Biochemist: The target is an Hpt domain-containing protein from Shewanella indica, possibly just one domain of it: MREQLLHELLNANEADLISLKSALKDGDEDKTKSIAHKIKGAAKIISATSIVKHCEQLEQAETLEEASVYLVTLSNSLEHLAGDIRSYLSSKKKEQMDFAI

The starting binder is a nanobody: QVKLEESGGGLVQAGRSLRLSCAASEHTSDIFLLGWFRQAPGKERESVAVIDLYRGSTSYADSVKGRFTISRDNAKKTLYLQMNSLKPEDTAVYYCAALYLDSPFKDSWGQGTQVTVSS

How does it sit?

Structural biologist: Against a helical face. Numbering each chain sequentially, the binder's Phe32, Tyr54 and Leu101 gather around target Lys25, while its CDR3 backbone hydrogen-bonds to target Lys21. Binder Phe105 lies against Leu17, Leu78 and their neighbors. CDR2 reaches target Glu65 and Val69, and framework residues Phe37 and Trp109 cover target Val72. All these structures are modeled, so every effect on binding is a prediction, not a measurement.

Biochemist: With that as our reference, suppose someone swaps in Arg55Thr. Would that be an upgrade?

Structural biologist: No, a predicted downgrade. In CDR2, Arg55 hydrogen-bonds to the backbone of target Leu24 and Lys25 and rests against Leu64. With threonine, no reliable pose emerges. The shorter side chain probably cannot reach that far.

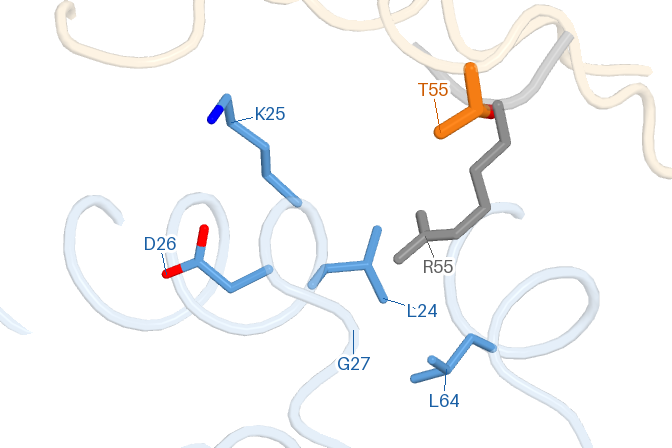
Arg55Thr near target Leu24, Lys25 and Leu64, with the old side chain gray, the new one orange and target residues blue. Dashes in these pictures mark polar contacts in a single prediction; a bond that most other predictions lack is treated as absent in the text.

Biochemist: How does Lys106Ile alter the interaction?

Structural biologist: The predicted interaction is greatly enhanced. This CDR3 lysine has no stable partner, whereas isoleucine settles against target Asn76. Binder Phe37 also meets Asn76, and Ser59 gains hydrogen bonds to the backbone of target Glu66 and Val69, although Leu33 and Ser57 give up some contacts. A compact nonpolar group may seat better on the helix than a flexible charged one. This becomes the reference.

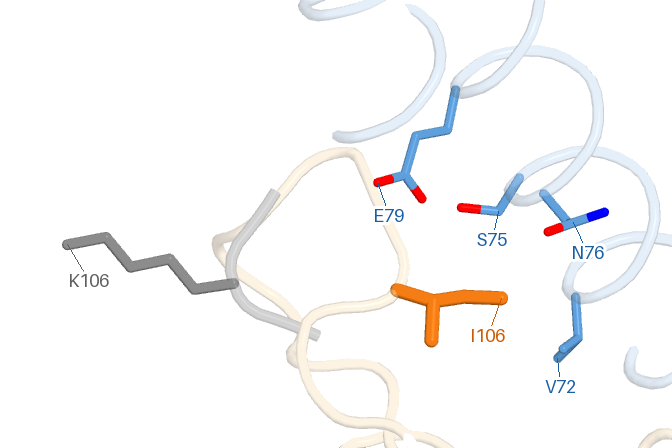
Lys106Ile near target Val72, Ser75, Asn76 and Glu79, with the old binder laid onto the new pose.

Biochemist: Is binding lost with Phe32Leu?

Structural biologist: Yes, predicted binding declines. The CDR1 ring spans target Lys21, Leu24 and Lys25. Leucine keeps the lysines but leaves Leu24 to binder Leu33. The broader ring seems to cover this patch better, so it stays.

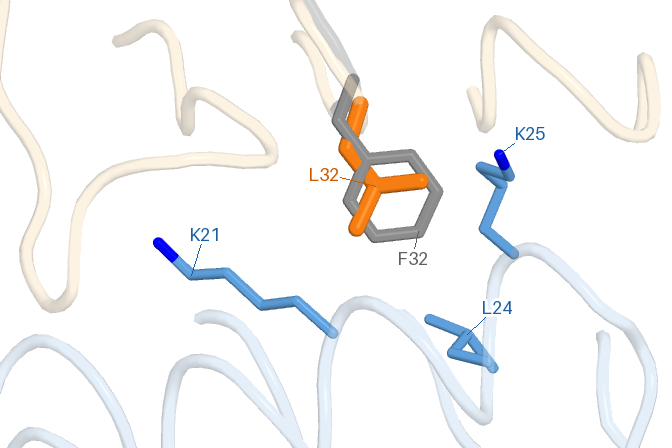
Phe32Leu beside target Lys21, Leu24 and Lys25.

Biochemist: Evaluate Tyr54Arg + Ser59Arg: better binder, worse or equivalent?

Structural biologist: A much worse binder, by prediction. In CDR2, Tyr54 leans on target Lys25 and Ser59 bonds to the backbone of Glu66 and Val69. The double swap has no dependable pose. Arginine might repel Lys25 at one site or crowd the helix at the other, but this step cannot separate them.

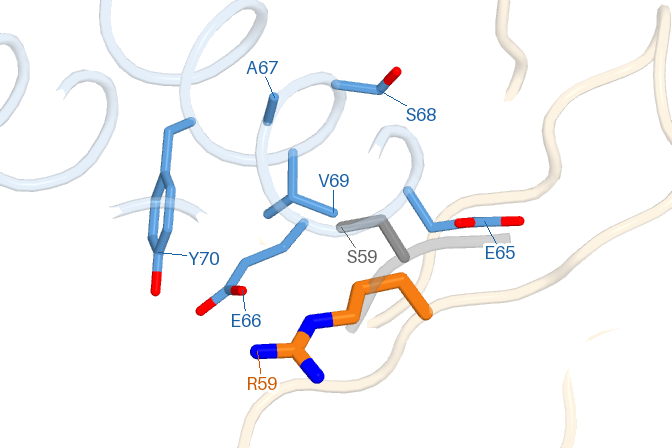
Ser59Arg beside the target stretch from Glu65 to Tyr70.

Biochemist: Would Ser103His + Phe105Gly be an upgrade?

Structural biologist: No, a computed downgrade. In CDR3, histidine keeps serine's backbone bond to target Lys21. Glycine adds its own, but abandons the ring's packing on Glu14, Leu17, Leu78, Glu79 and Ala82. Binder Ser59 also slips from Glu66 and Val69 toward Glu65. Either swap could be responsible.

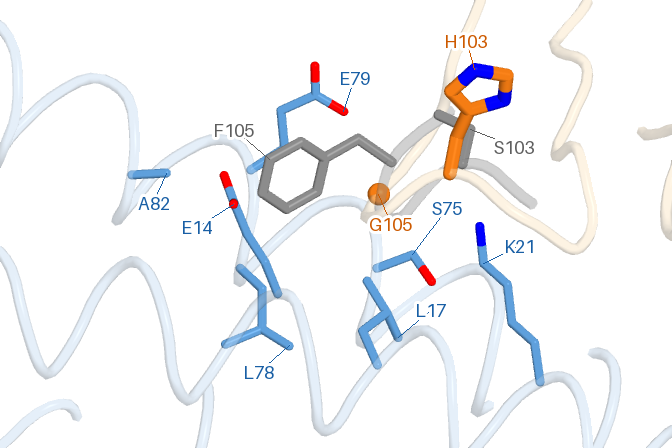
Ser103His + Phe105Gly with target Glu14, Leu17, Lys21, Leu78 and Glu79.

Biochemist: What does Thr58Asn + Ser103Val do to the interaction?

Structural biologist: It is sharply diminished in the model. CDR2 position 58 only grazes target Glu65 either way, and valine retains the backbone bond to Lys21. Again binder Ser59 loses its hold on Glu66 and Val69. Branched valine may distort CDR3, but neither swap is isolated, and the local contacts don't explain so large a drop.

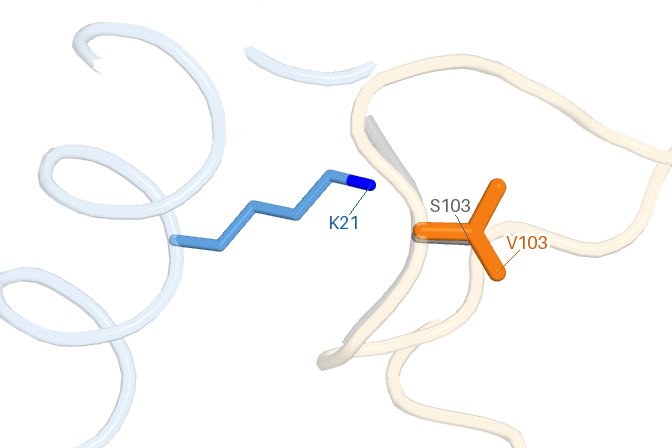
Ser103Val beside target Lys21.

Biochemist: Is binding lost with Phe105Asn?

Structural biologist: No, it's predicted to be preserved. Of the ring's target partners, asparagine keeps only Glu79. Meanwhile binder Leu99 meets Val72, and the Ile106 backbone bonds to Glu79, which may compensate. The ring appears replaceable, but with no clear gain the reference keeps it.

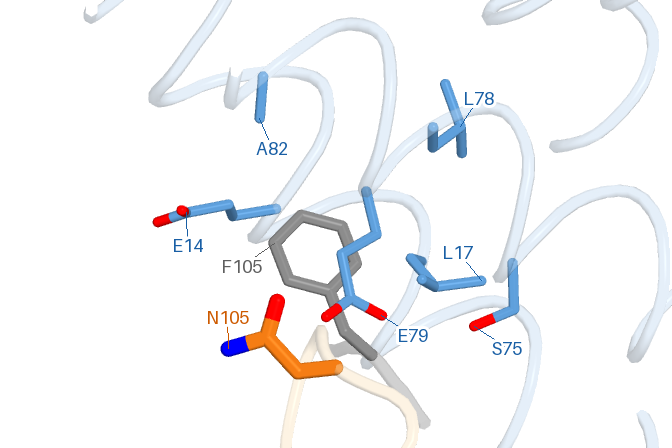
Phe105Asn with target Glu14, Leu17, Leu78, Glu79 and Ala82.

Biochemist: And Thr58Arg: better, worse or equivalent?

Structural biologist: Equivalent, as modeled. Arginine, like threonine, merely brushes target Glu65 and forms no salt bridge. An opposite charge presumably helps little unless it points at its partner. The reference is unchanged.

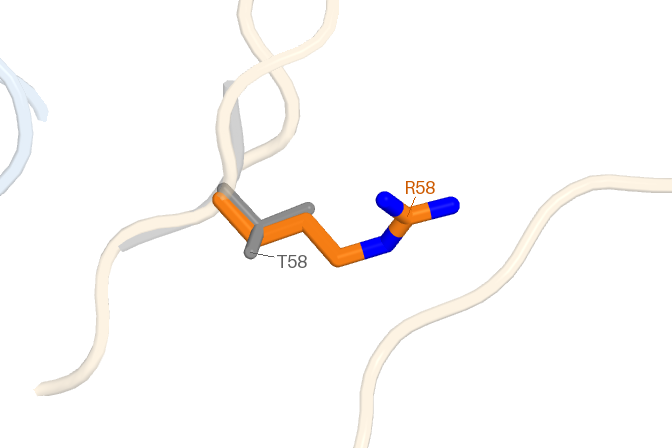
Thr58Arg, with no target residue close enough to be drawn.

Biochemist: Suppose we take Tyr100Lys + Phe105Tyr. Is that an upgrade?

Structural biologist: Yes, a predicted upgrade. CDR3 position 100 bonds to target Lys21 through its backbone, which lysine does too. Tyrosine keeps the ring's packing from Glu14 and Leu17 across to Ala82, and binder Leu99 gains Val72. A hydroxyl could suit the acidic edge of that patch, but the contacts don't show which swap helps. Both join the reference.

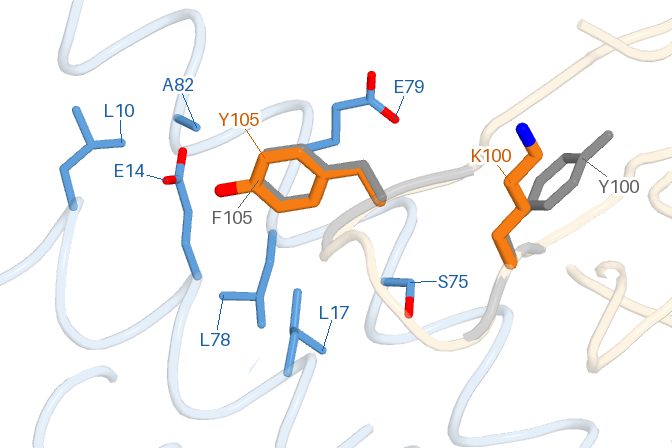
Tyr100Lys + Phe105Tyr with target Glu14, Leu17, Leu78 and Glu79.

Biochemist: How does Leu99Trp change the interaction?

Structural biologist: It is expected to be diminished. Tryptophan, at the base of CDR3, touches target Val72 as leucine does. Binder Pro104 gains a backbone bond to Ser75, but framework Ser47 loses Val72. The bulky ring may nudge the surfaces out of register, so it is dropped.

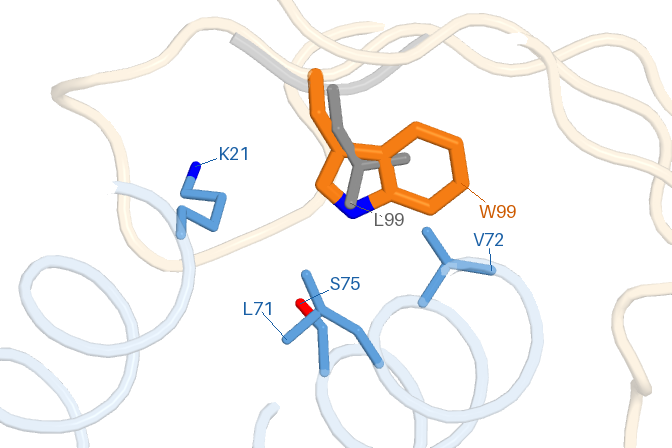
Leu99Trp among target Lys21, Leu71, Val72 and Ser75.

Biochemist: Is binding lost with Asp52Lys?

Structural biologist: Yes, it declines in the prediction. This CDR2 aspartate just skims target Ser68. Lysine skims Leu24 too, without finding a charged partner, and binder Leu33 loses Val72. The longer, positive side chain may disturb neighboring packing, though such faint contacts leave the cause uncertain.

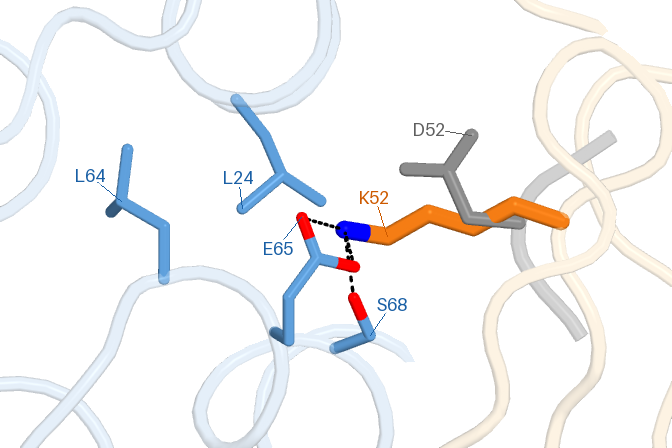
Asp52Lys near target Leu24, Leu64, Glu65 and Ser68.

Biochemist: How would you rate Leu101Tyr?

Structural biologist: A worse binder, computationally. This CDR3 leucine lies against both target Lys21 and Lys25, while tyrosine keeps only Lys25. Lysines have long nonpolar stems, and leucine seems to fit them better than a flat ring does. Leucine stays.

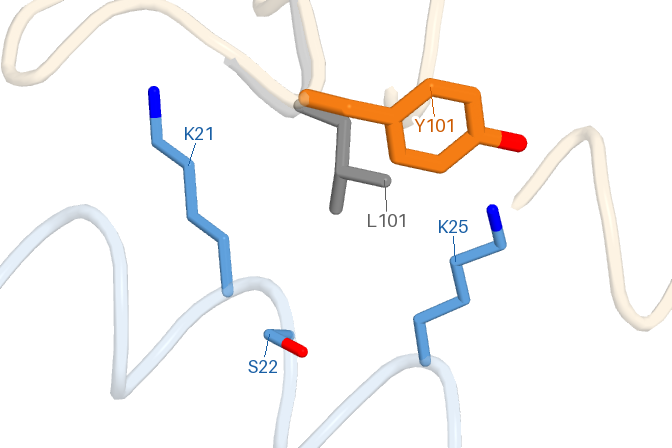
Leu101Tyr beside target Lys21, Ser22 and Lys25.

Biochemist: Would Leu99Gln be an upgrade?

Structural biologist: Yes, the models call it an upgrade. Glutamine trades leucine's contact with target Val72 for packing on Lys21 and a hydrogen bond to Ser75. Elsewhere, binder Glu44 bonds to His54, Tyr105 bonds to Glu14, and Arg55 meets Lys25. Given the tryptophan result, this site seems to prefer a slender, polar-tipped side chain to more bulk. The reference takes glutamine.

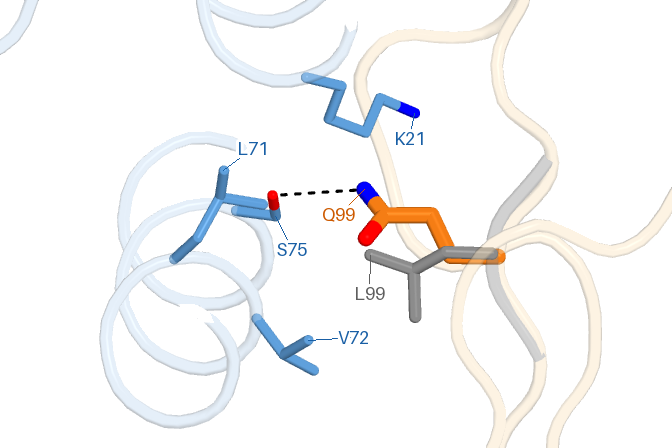
Leu99Gln among target Lys21, Leu71, Val72 and Ser75.

Biochemist: How does Arg55Gly + Leu101Phe affect the interaction?

Structural biologist: The predicted interaction is severely diminished. In the reference, Arg55 lies along target Lys25 and forms a salt bridge with Glu65, while Leu101 covers Lys21 and Lys25. The variant has no trustworthy pose. Shortening 55 and putting a ring at 101 each have an unfavorable precedent, so both may contribute.

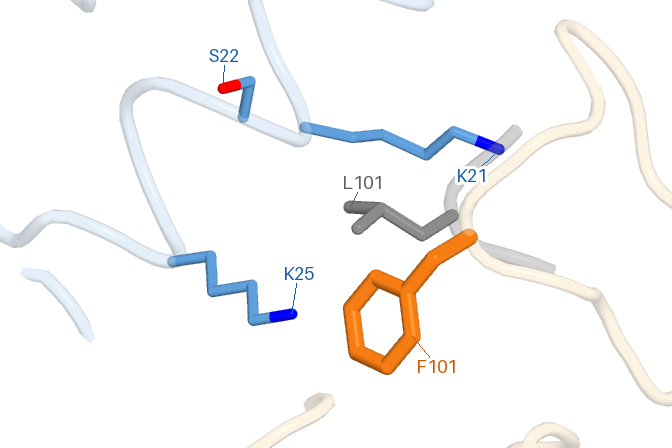
Leu101Phe beside target Lys21, Ser22 and Lys25.

Biochemist: Is binding lost with Ser103Asp?

Structural biologist: Yes, modeled binding declines. The backbone bond to target Lys21 survives, but the new charge makes no salt bridge. Binder Tyr105 loses its bond to Glu14, and Ser59 leaves Ser68. With the histidine and valine variants also faring worse, small size may matter here, though only aspartate appears alone.

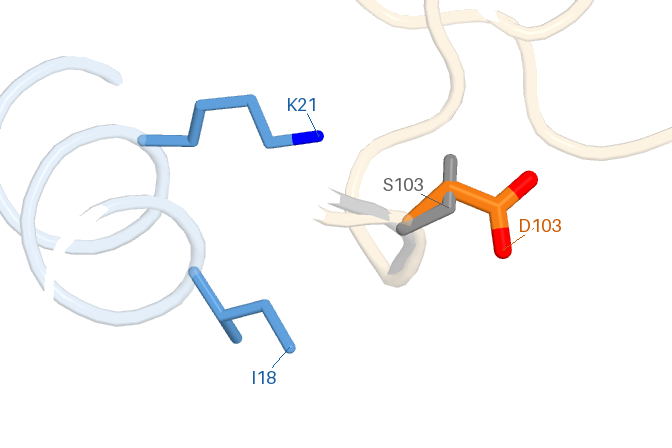
Ser103Asp near target Ile18 and Lys21.

Biochemist: Is Asp102Ser better, worse or equivalent?

Structural biologist: Predicted to be equivalent. Either side chain at this CDR3 position makes only glancing contact with target Ile18, so the charge seems to matter little. The reference keeps aspartate.

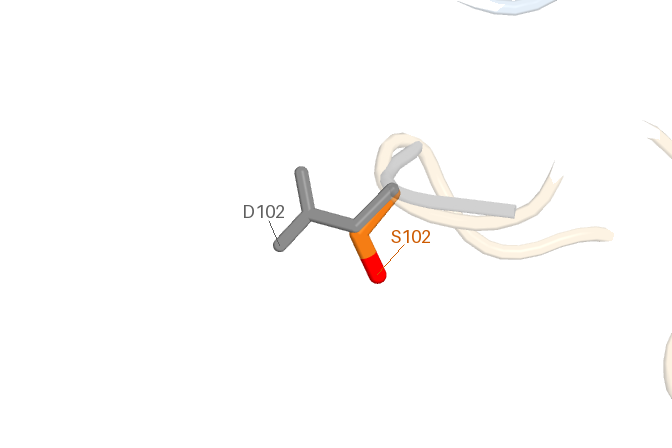
Asp102Ser, with no target residue near enough to be drawn.

Biochemist: Suppose someone swaps in Pro104Leu. An upgrade?

Structural biologist: No, an expected downgrade. Leucine touches target Glu14, Leu17 and Ile18 just as proline does, but binder Tyr105 loses Glu14 altogether and Val50 loses Ser68. Proline's rigid ring probably holds CDR3 in a shape that positions its neighbor, so it remains.

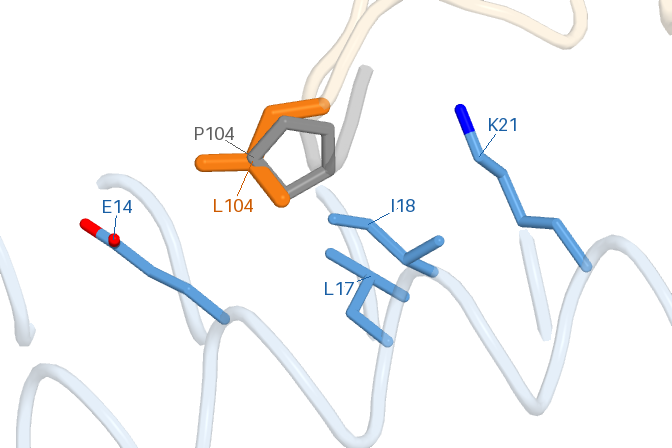
Pro104Leu against target Glu14, Leu17, Ile18 and Lys21.

Biochemist: Which design comes out best overall?

Structural biologist: The one carrying Leu99Gln + Tyr100Lys + Phe105Tyr + Lys106Ile, all in CDR3. It is predicted to bind far better than the start, with a confidently modeled interface: QVKLEESGGGLVQAGRSLRLSCAASEHTSDIFLLGWFRQAPGKERESVAVIDLYRGSTSYADSVKGRFTISRDNAKKTLYLQMNSLKPEDTAVYYCAAQKLDSPYIDSWGQGTQVTVSS

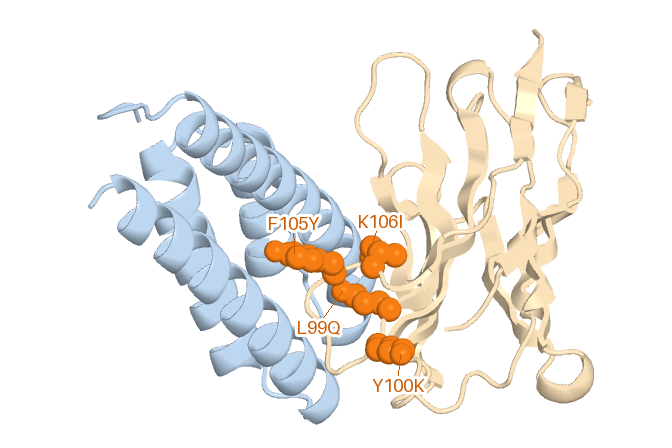
The whole final complex, with the target pale blue, the binder pale orange and side chains that differ from the start as orange spheres.

Biochemist: So what does this target want from a binder?

Structural biologist: Around target Lys21, Leu24 and Lys25, the predictions favor Phe32's broad ring, Leu101's aliphatic side chain and Arg55's long reach, with the CDR3 backbone bonding to Lys21. Along the helix bearing Val72, they favor a slim polar residue at binder 99 for Ser75, and isoleucine over lysine at 106, beside framework Phe37 and Trp109. The best design also keeps little Ser59 against the target backbone near Glu66 and Val69. Toward target Glu14 and Leu17, rigid Pro104 is preferred and Tyr105 fits, although a ring there is not essential.

They argue against shortening binder 55, shrinking 32, placing aromatic bulk at 99 or 101, putting lysine at 52, introducing arginines at 54 and 59 together, and probably enlarging 103. Peripheral positions 58 and 102 tolerate their single swaps but show no predicted gain.